# Designing an antibody Fv against a RelE/ParE family toxin

The target is a type II toxin-antitoxin system RelE/ParE family toxin from Actinomycetes.

Target sequence: MSDTWRWEYDPDEAHVVAGLPSHLIGEVERIASELVDLATMGVDVTDLGKGPHPGVPGGLRRLGIGGDGWLYFLAMPRLRLIVITRVIPPYEDL

Starting Fv, with VH and VL each numbered sequentially: VH: QVQLVQSGAEVKKPGASVKVSCKAFGYTFTLDLIHWVRQAPGQGLEWVGWILVNSGIINYAQKFQGRVTMTRDTSISTAYMELSRLRSDDTAVYYCARQILGSYYLDIWGQGTMVTVSS VL: DIQMTQSPSSVSASVGDRVTIACRASESVSNYLNWYQQRPGKAPQLLIYAASNLESGVPSRFSGSGSGTDFTLTINSLQPEDFATYYCQQNANLRGTFGGGTKLEIK

Predicted complex (target, then binder):
Amino acid sequence: MSDTWRWEYDPDEAHVVAGLPSHLIGEVERIASELVDLATMGVDVTDLGKGPHPGVPGGLRRLGIGGDGWLYFLAMPRLRLIVITRVIPPYEDL
Amino acid sequence: QVQLVQSGAEVKKPGASVKVSCKAFGYTFTLDLIHWVRQAPGQGLEWVGWILVNSGIINYAQKFQGRVTMTRDTSISTAYMELSRLRSDDTAVYYCARQILGSYYLDIWGQGTMVTVSS
Amino acid sequence: DIQMTQSPSSVSASVGDRVTIACRASESVSNYLNWYQQRPGKAPQLLIYAASNLESGVPSRFSGSGSGTDFTLTINSLQPEDFATYYCQQNANLRGTFGGGTKLEIK
């Protein structure tokens, strides 16, 4: 029903992505945008990526970025909100 | 190496259905959309739709709504597109193509599957 | 769906020429505009993504520009292998629609 999903950094941009290369930040923000687009289309984004328990939707989830980096997000359907909470850069960006 | 390998050419009569497969090799952690794109002889590219491999959620072009069904079998890393009630103007090469989550572009394409619809 | 208008539909050019291909969207697609090259009998290949970024392995004679609704692909100093068909594609709404294509032919 709703088409008003949005995303943000939690607690804020500086805590999550400060010091990362601009190309990686761009990739993070494109992934966040696509998660919002998918959620708006009715995809259950609490089921995407890897969660804390194999095969269980919900909770803090992670997605690969680059070869071996990780992006962590939490989807909150009642708020129609996705928060990006942590980025672990791939080795080539350390 | 990442590849998409499609099933072989098909010849069908009008009114029949066709199911084309697209098998993925060589990737592990990316959430993908598999897009289907067709190209009639001598014509341009036409987006048919996509399937999100992880969940099976689909999004179809309006033109194909009601005639196309996209599915996948994650145990064999294979996506499928079925087109029903075939007409002669469905004659085309059908491509599958990958979009890595967040990329917003199609980075790897299958080799294409020719579907010919004729009486 | 967002309509993509591509021009010209064909162009005849010589090796060494500069060629510009235009693509216009019916509404803003921000920078979610991609360019693909298709050689005869082959699958399309990604050339440029996000309006201006070259895919790995793409020669620097290719460039893309634009944002919003108006985009261009430019090929500086055309080479024999560049004779192909070029497609723009918007994917801002994840309904990845293509322009009608531009066939680049040797003069």

All structures and binding outcomes here are computer predictions, not measurements.

## CDR-H3 and the target helix around Glu34

Hypothetically, would VH L101I make the starting design, our first template, worse or better at binding the target? Neither: predicted binding is about the same, and the template is kept. VH Leu101 in CDR-H3 rests against target Glu34 and Leu63. Isoleucine keeps Glu34 but exchanges Leu63 for Leu38 and Leu48, apparently an even trade of hydrophobic contacts.

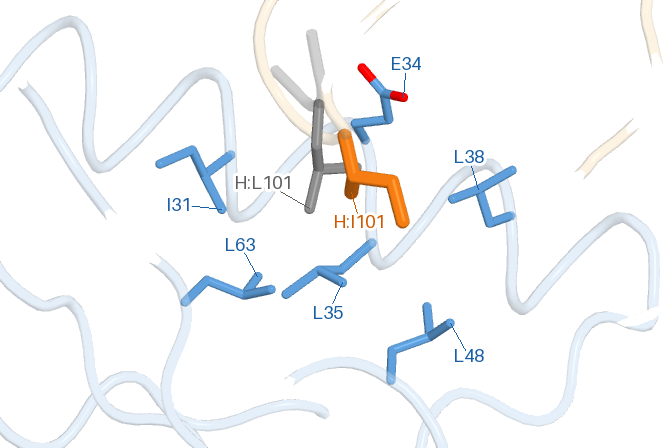
VH L101I, with the old side chain gray, the new one orange, and target residues including Glu34, Leu38, Leu48 and Leu63 blue. Each close-up shows one of several predicted models, with close polar atoms joined by dashes; some don't hold up in repeat predictions, and the text doesn't count them.

Should VH Q99H be considered a gain-of-binding variant? Yes, it is predicted to gain binding, and it becomes the template. VH Gln99 hydrogen-bonds to target Glu34. Histidine preserves that bond and also packs against the glutamate, while VH Leu101 shifts from Glu34 to target Leu38. The compact ring may help by supplying both a polar partner and a packing surface.

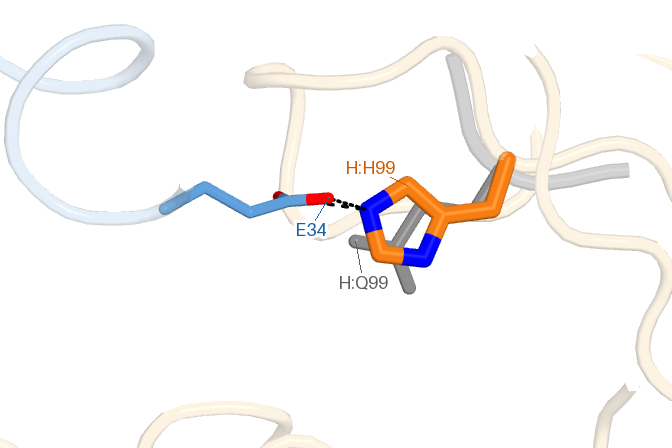
VH Q99H beside target Glu34.

Relative to the template, is the VH G102D design a tighter or a looser binder? It is predicted to be far looser and is dropped. VH Gly102 hydrogen-bonds to target Glu34 through its backbone. The new design cannot be placed reliably on the target, so its contacts are unknown. Aspartate plausibly crowds this spot and brings a negative charge next to the glutamate.

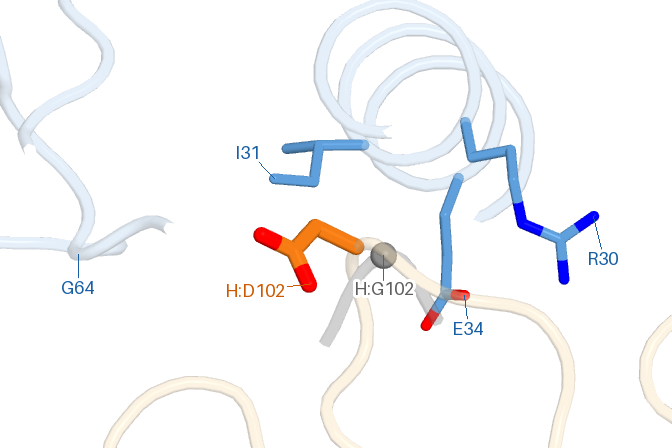
VH G102D laid onto the template's pose, with target Arg30, Ile31, Glu34 and Gly64.

Is VH S103Y predicted to improve on the template? No, it is a step backward, and serine stays. The backbone of VH Ser103 hydrogen-bonds to target Arg30. Tyrosine loses that bond and only grazes target Glu27 and Glu34, while neighboring VH Tyr104 loses its packing against Arg30. The larger ring probably disturbs how the loop sits.

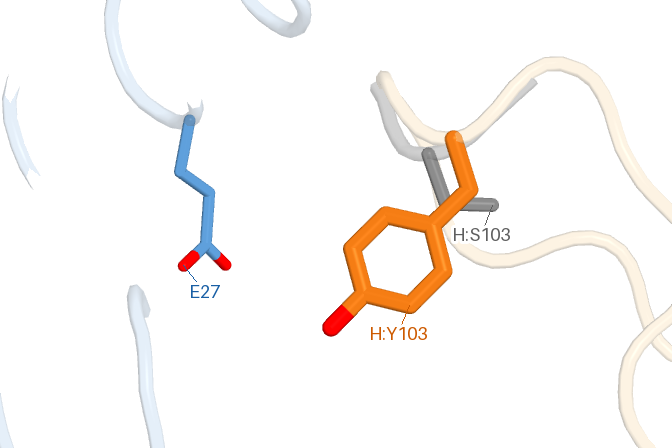
VH S103Y beside target Glu27.

## CDR-H2, CDR-L2 and CDR-H3 along the helix

How does VH W50F/VL A50E alter the interaction with the target? The predicted interaction is greatly diminished, and neither replacement is kept. In the template, VH Trp50 in CDR-H2 covers target Leu38 and Met41, and VL Ala50 in CDR-L2 lightly brushes target Arg30. The new design yields no trustworthy complex. A smaller aromatic ring may cover the hydrophobic patch poorly, or the added charge may be unwelcome, but the two effects cannot be separated.

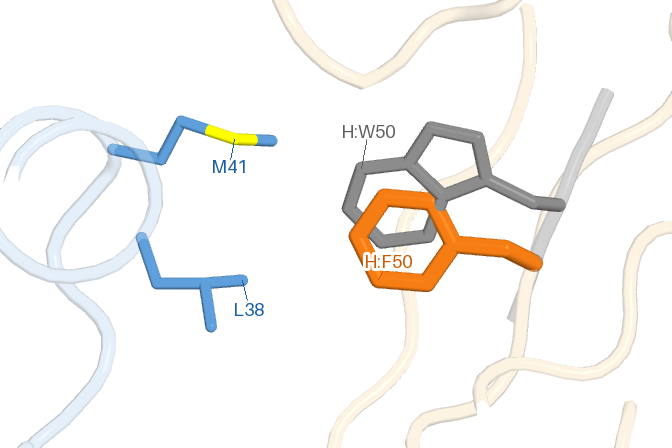
VH W50F with target Leu38 and Met41.

Would VH H99Y make the template worse or better at binding? Far worse, by prediction, so histidine stays. VH His99 both hydrogen-bonds to and packs against target Glu34, whereas the tyrosine design has no dependable binding geometry. Tyrosine also offers a ring and a hydrogen-bond donor, but may be too long for this space.

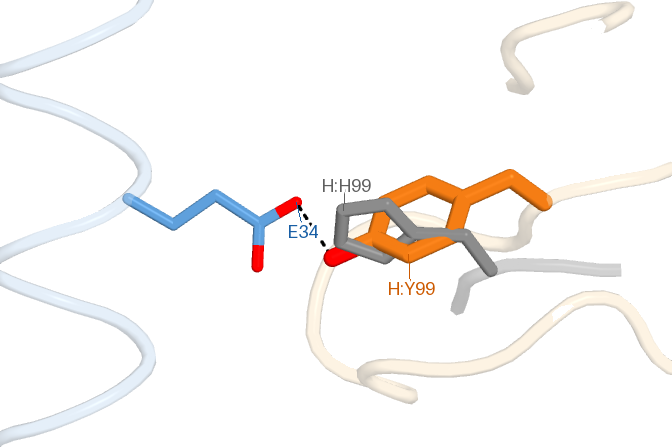
VH H99Y beside target Glu34.

Does VH L101M count as a gain-of-binding replacement? No, it is predicted to lose binding and is set aside. In this template VH Leu101 lies against target Leu35 and Leu38, while methionine reaches Glu34, Leu38 and Leu63. Those contacts do not explain the loss, although ordering a more flexible side chain may carry a cost.

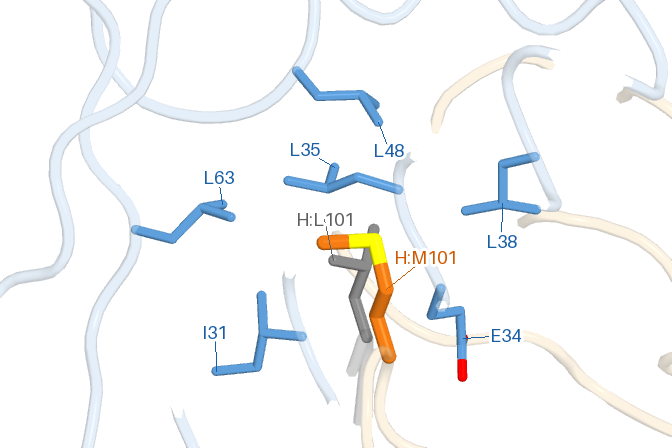
VH L101M among target residues including Glu34, Leu35, Leu38 and Leu63.

Compared with the template, does VH G102L/S103R bind more tightly or more loosely? Much more loosely, according to the prediction, and the template stands. VH Gly102 and Ser103 make backbone hydrogen bonds to target Glu34 and Arg30, respectively. With both replaced, no convincing bound arrangement emerges. Leucine may crowd the loop and arginine may repel Arg30, though neither can be blamed alone.

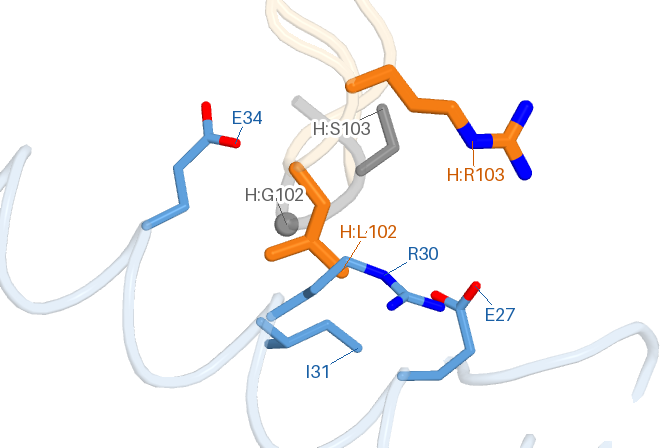
VH G102L/S103R with target Glu27, Arg30, Ile31 and Glu34.

Is the VH Y104R design expected to be an improvement on the template? Yes, it is a predicted improvement and is carried forward. VH Tyr104 lies along target Arg30, Ser33 and Glu34, with hydrogen bonds to Ser33, Glu34 and Asp37. Arginine still packs against Glu34, bonds to both the backbone and side chain of Ser33, and forms a salt bridge with Asp37. A positive charge seems to suit this acidic stretch, even though VH Leu101 loses contact with target Leu38.

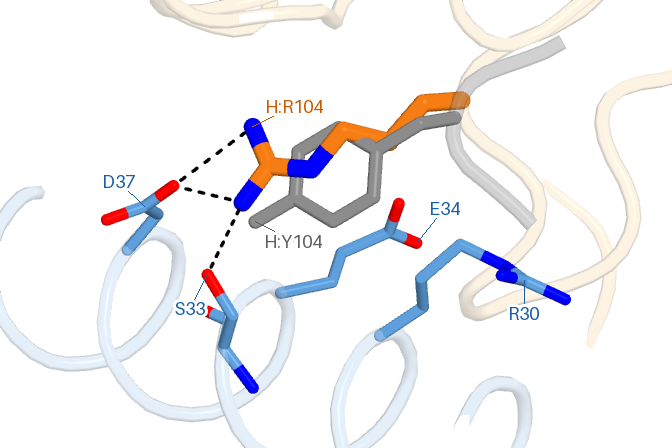
VH Y104R with target Arg30, Ser33, Glu34 and Asp37.

What does VH I100L do to the interaction? It leaves the predicted interaction essentially unaltered, so isoleucine is retained. Either side chain makes only glancing contact with target Glu34, which suggests that rearranging the branch here changes little that the target encounters.

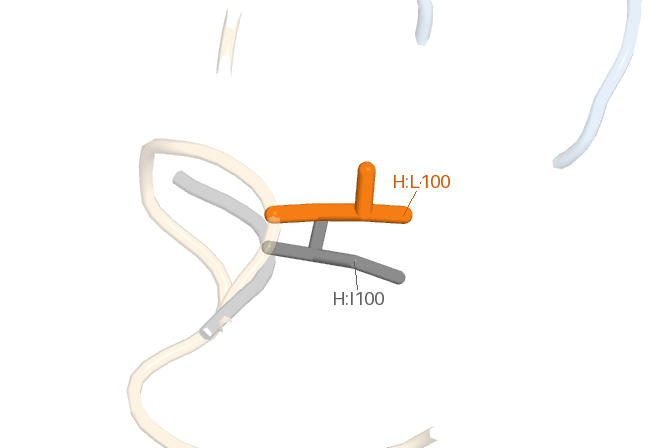
VH I100L, with no target residue close enough to be drawn.

Would VH L101I make the present template worse or better at binding? Better, in the prediction, and this design becomes the template. Leucine contacts target Glu34 and Leu63, whereas isoleucine contacts Leu48 and Leu63, and VH Asn54 gives up its own contact with Leu48. Having hydrophobic partners on both sides may suit the side chain. The same replacement is neutral in the starting design, so its value appears to depend on VH His99, VH Arg104 or both.

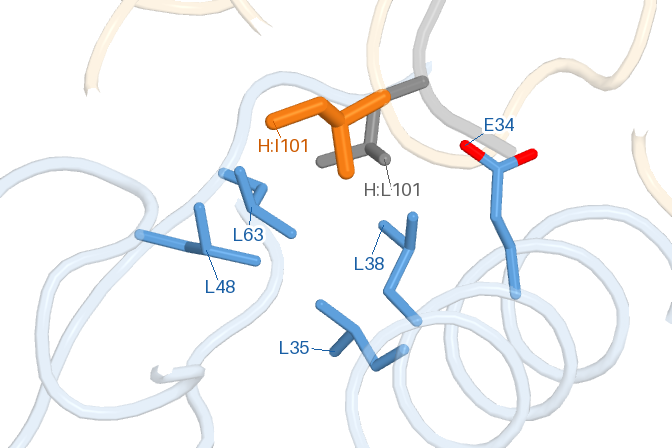
VH L101I with target Glu34, Leu35, Leu38, Leu48 and Leu63.

## The surrounding loops and the CDR-H3 core

Should VH V53T/VL A92Y be considered a gain-of-binding design? Yes, it gains predicted binding, and both replacements enter the template. VH position 53 in CDR-H2 has no persistent target contact before or after, and VL position 92 in CDR-L3 only skims target Asp37 in either form. Elsewhere, target Leu48 passes from VH Ile101 back to VH Asn54, and VL Leu94 loses its packing against Asp37. These shifts do not clearly explain the gain, and neither replacement can take sole credit.

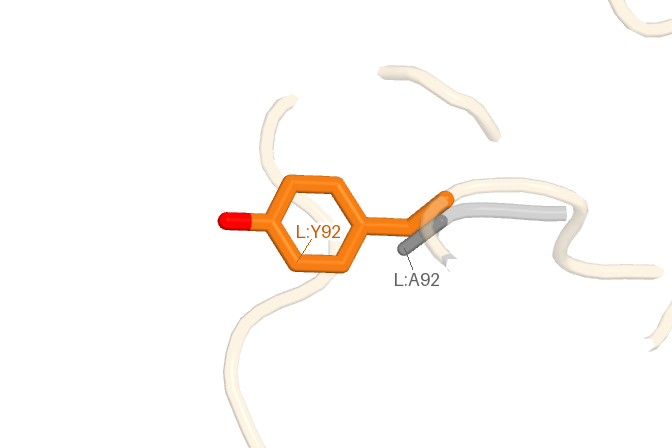
VL A92Y, with no target residue near enough to be shown.

Is VH L31V/R104Y a tighter or a looser binder than the template? It is computed to be far looser and is discarded. VH Leu31 in CDR-H1 sits against target Gly49 and Lys50, while valine merely brushes Leu63. Tyrosine at VH 104 still hydrogen-bonds to the helix but lacks arginine's salt bridges, which in this template reach both target Glu34 and Asp37.

VH Ile101 also slips from target Leu63 to Glu34, and VL Tyr32 and Tyr49 lose their hydrogen bonds to target Ser33 and Glu27, respectively. Losing the charge probably contributes, given the earlier Y104R result, but valine's share is unknown.

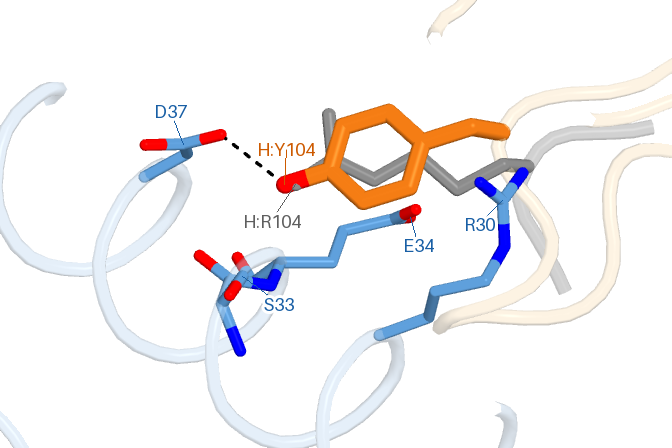
VH R104Y with target Arg30, Ser33, Glu34 and Asp37.

Is VH H99Q predicted to be an improvement on the template? No, it is a step backward, and histidine remains. Glutamine keeps the hydrogen bond to target Glu34 but not the packing. VH Arg104 loses its backbone bond to Glu34, and both it and VL Tyr49 stop packing against target Arg30. This mirrors Q99H and suggests that the ring helps seat neighboring residues.

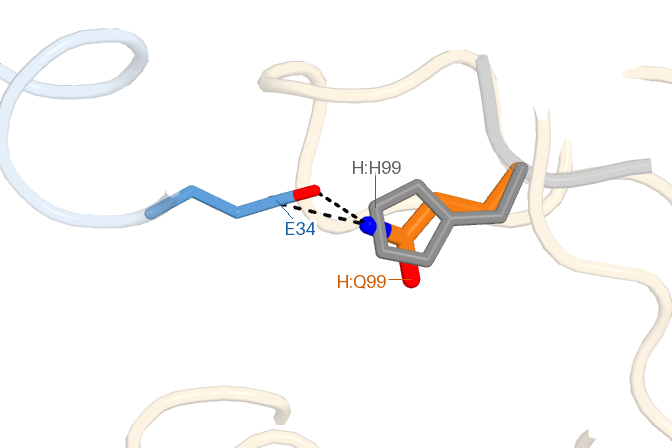
VH H99Q beside target Glu34.

How does VH L33Y/VL E55Q change the interaction? The modelled interaction is diminished, and the pair is not adopted. VH Leu33 in CDR-H1 hardly reaches target Glu34, whereas tyrosine hydrogen-bonds to it and packs against both it and Leu38. VL position 55 in CDR-L2 makes no lasting contact either way. Meanwhile VH Asn54, Asn59 and His99 lose their packing against target Leu48, Met41 and Glu34, respectively. New contacts may come at the expense of more useful ones, though the VL replacement could also matter.

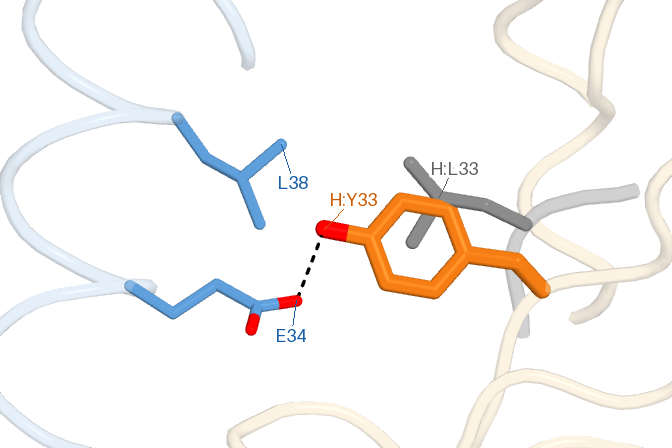
VH L33Y with target Glu34 and Leu38.

Hypothetically, would VH H99K make binding worse or better? Far worse, the prediction says, and the template is unchanged. Lysine forms a salt bridge with target Glu34 but lacks histidine's packing. VH Arg104 loses backbone-mediated hydrogen bonds with target Ser33 and Glu34, and target Leu48 switches from VH Asn54 to VH Ile101. Shape apparently matters more here than complementary charge.

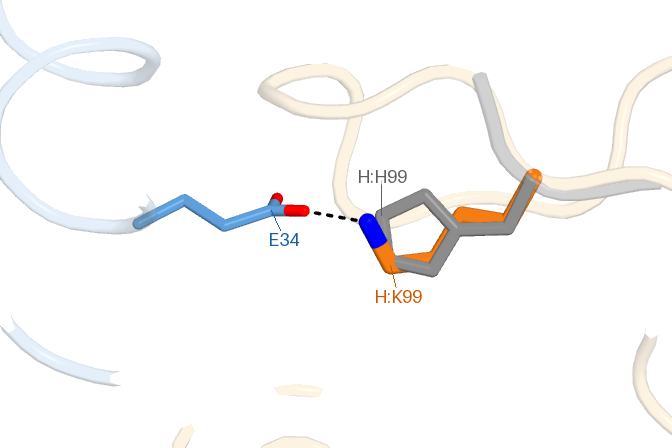
VH H99K beside target Glu34.

Does VH L31I qualify as a gain-of-binding replacement? No, its predicted effect is neutral, and leucine stays. Isoleucine gives up leucine's packing against target Gly49 and Lys50 without finding a stable partner. Target Arg30 now lies against VL Ala50 instead of VH Arg104 and VL Tyr49. The Gly49 and Lys50 contacts therefore seem dispensable, or their loss is offset.

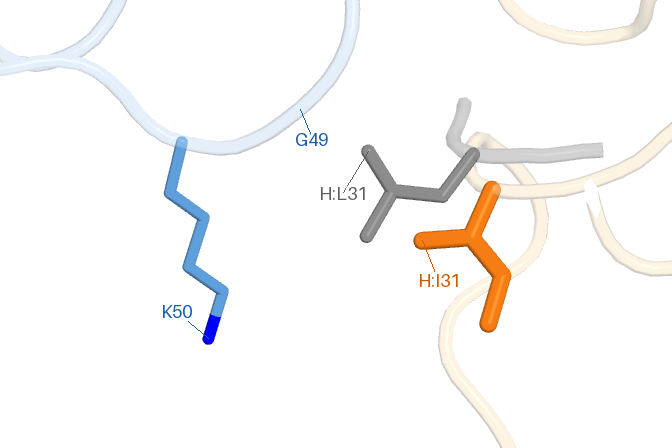
VH L31I with target Gly49 and Lys50.

## The whole interface

The best design carries VH V53T/Q99H/L101I/Y104R and VL A92Y. It is predicted to bind far better than the starting Fv, and its interface is modelled with confidence.

Final sequence: VH: QVQLVQSGAEVKKPGASVKVSCKAFGYTFTLDLIHWVRQAPGQGLEWVGWILTNSGIINYAQKFQGRVTMTRDTSISTAYMELSRLRSDDTAVYYCARHIIGSRYLDIWGQGTMVTVSS VL: DIQMTQSPSSVSASVGDRVTIACRASESVSNYLNWYQQRPGKAPQLLIYAASNLESGVPSRFSGSGSGTDFTLTINSLQPEDFATYYCQQNYNLRGTFGGGTKLEIK

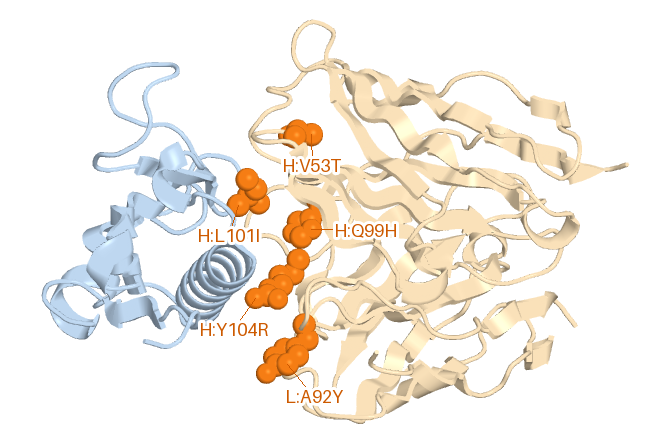
The final complex, with the target pale blue, the binder pale orange and the side chains that differ from the start as orange spheres.

The predictions favor a binder whose CDR-H3 grips the target helix at Arg30, Ser33, Glu34 and Asp37. At VH 99 they prefer histidine, which both bonds to and packs against Glu34, over glutamine and especially over tyrosine or lysine. At VH 104 they prefer arginine, which pairs with both acidic residues. Small VH Gly102 and Ser103 supply backbone hydrogen bonds. VH 101 suits a branched hydrophobic side chain near target Leu63, with isoleucine ahead once VH His99 and Arg104 are present.

Around this core, VH Trp50, Leu52 and Ile57 and VL Leu94 cover the hydrophobic surface of target Leu38, Met41, Val43 and Leu48, while VL Tyr32 and framework Tyr49 hydrogen-bond to target Ser33 and Glu27. None of these binder residues is varied alone, so their importance is inferred from the structure. VH 31 and 100 accept either leucine or isoleucine.

The predictions disfavor bulk or charge at VH 102, a large side chain at VH 103 and methionine at VH 101. They also caution against adding a bond to target Glu34 at the cost of the packing and backbone hydrogen bonds around it.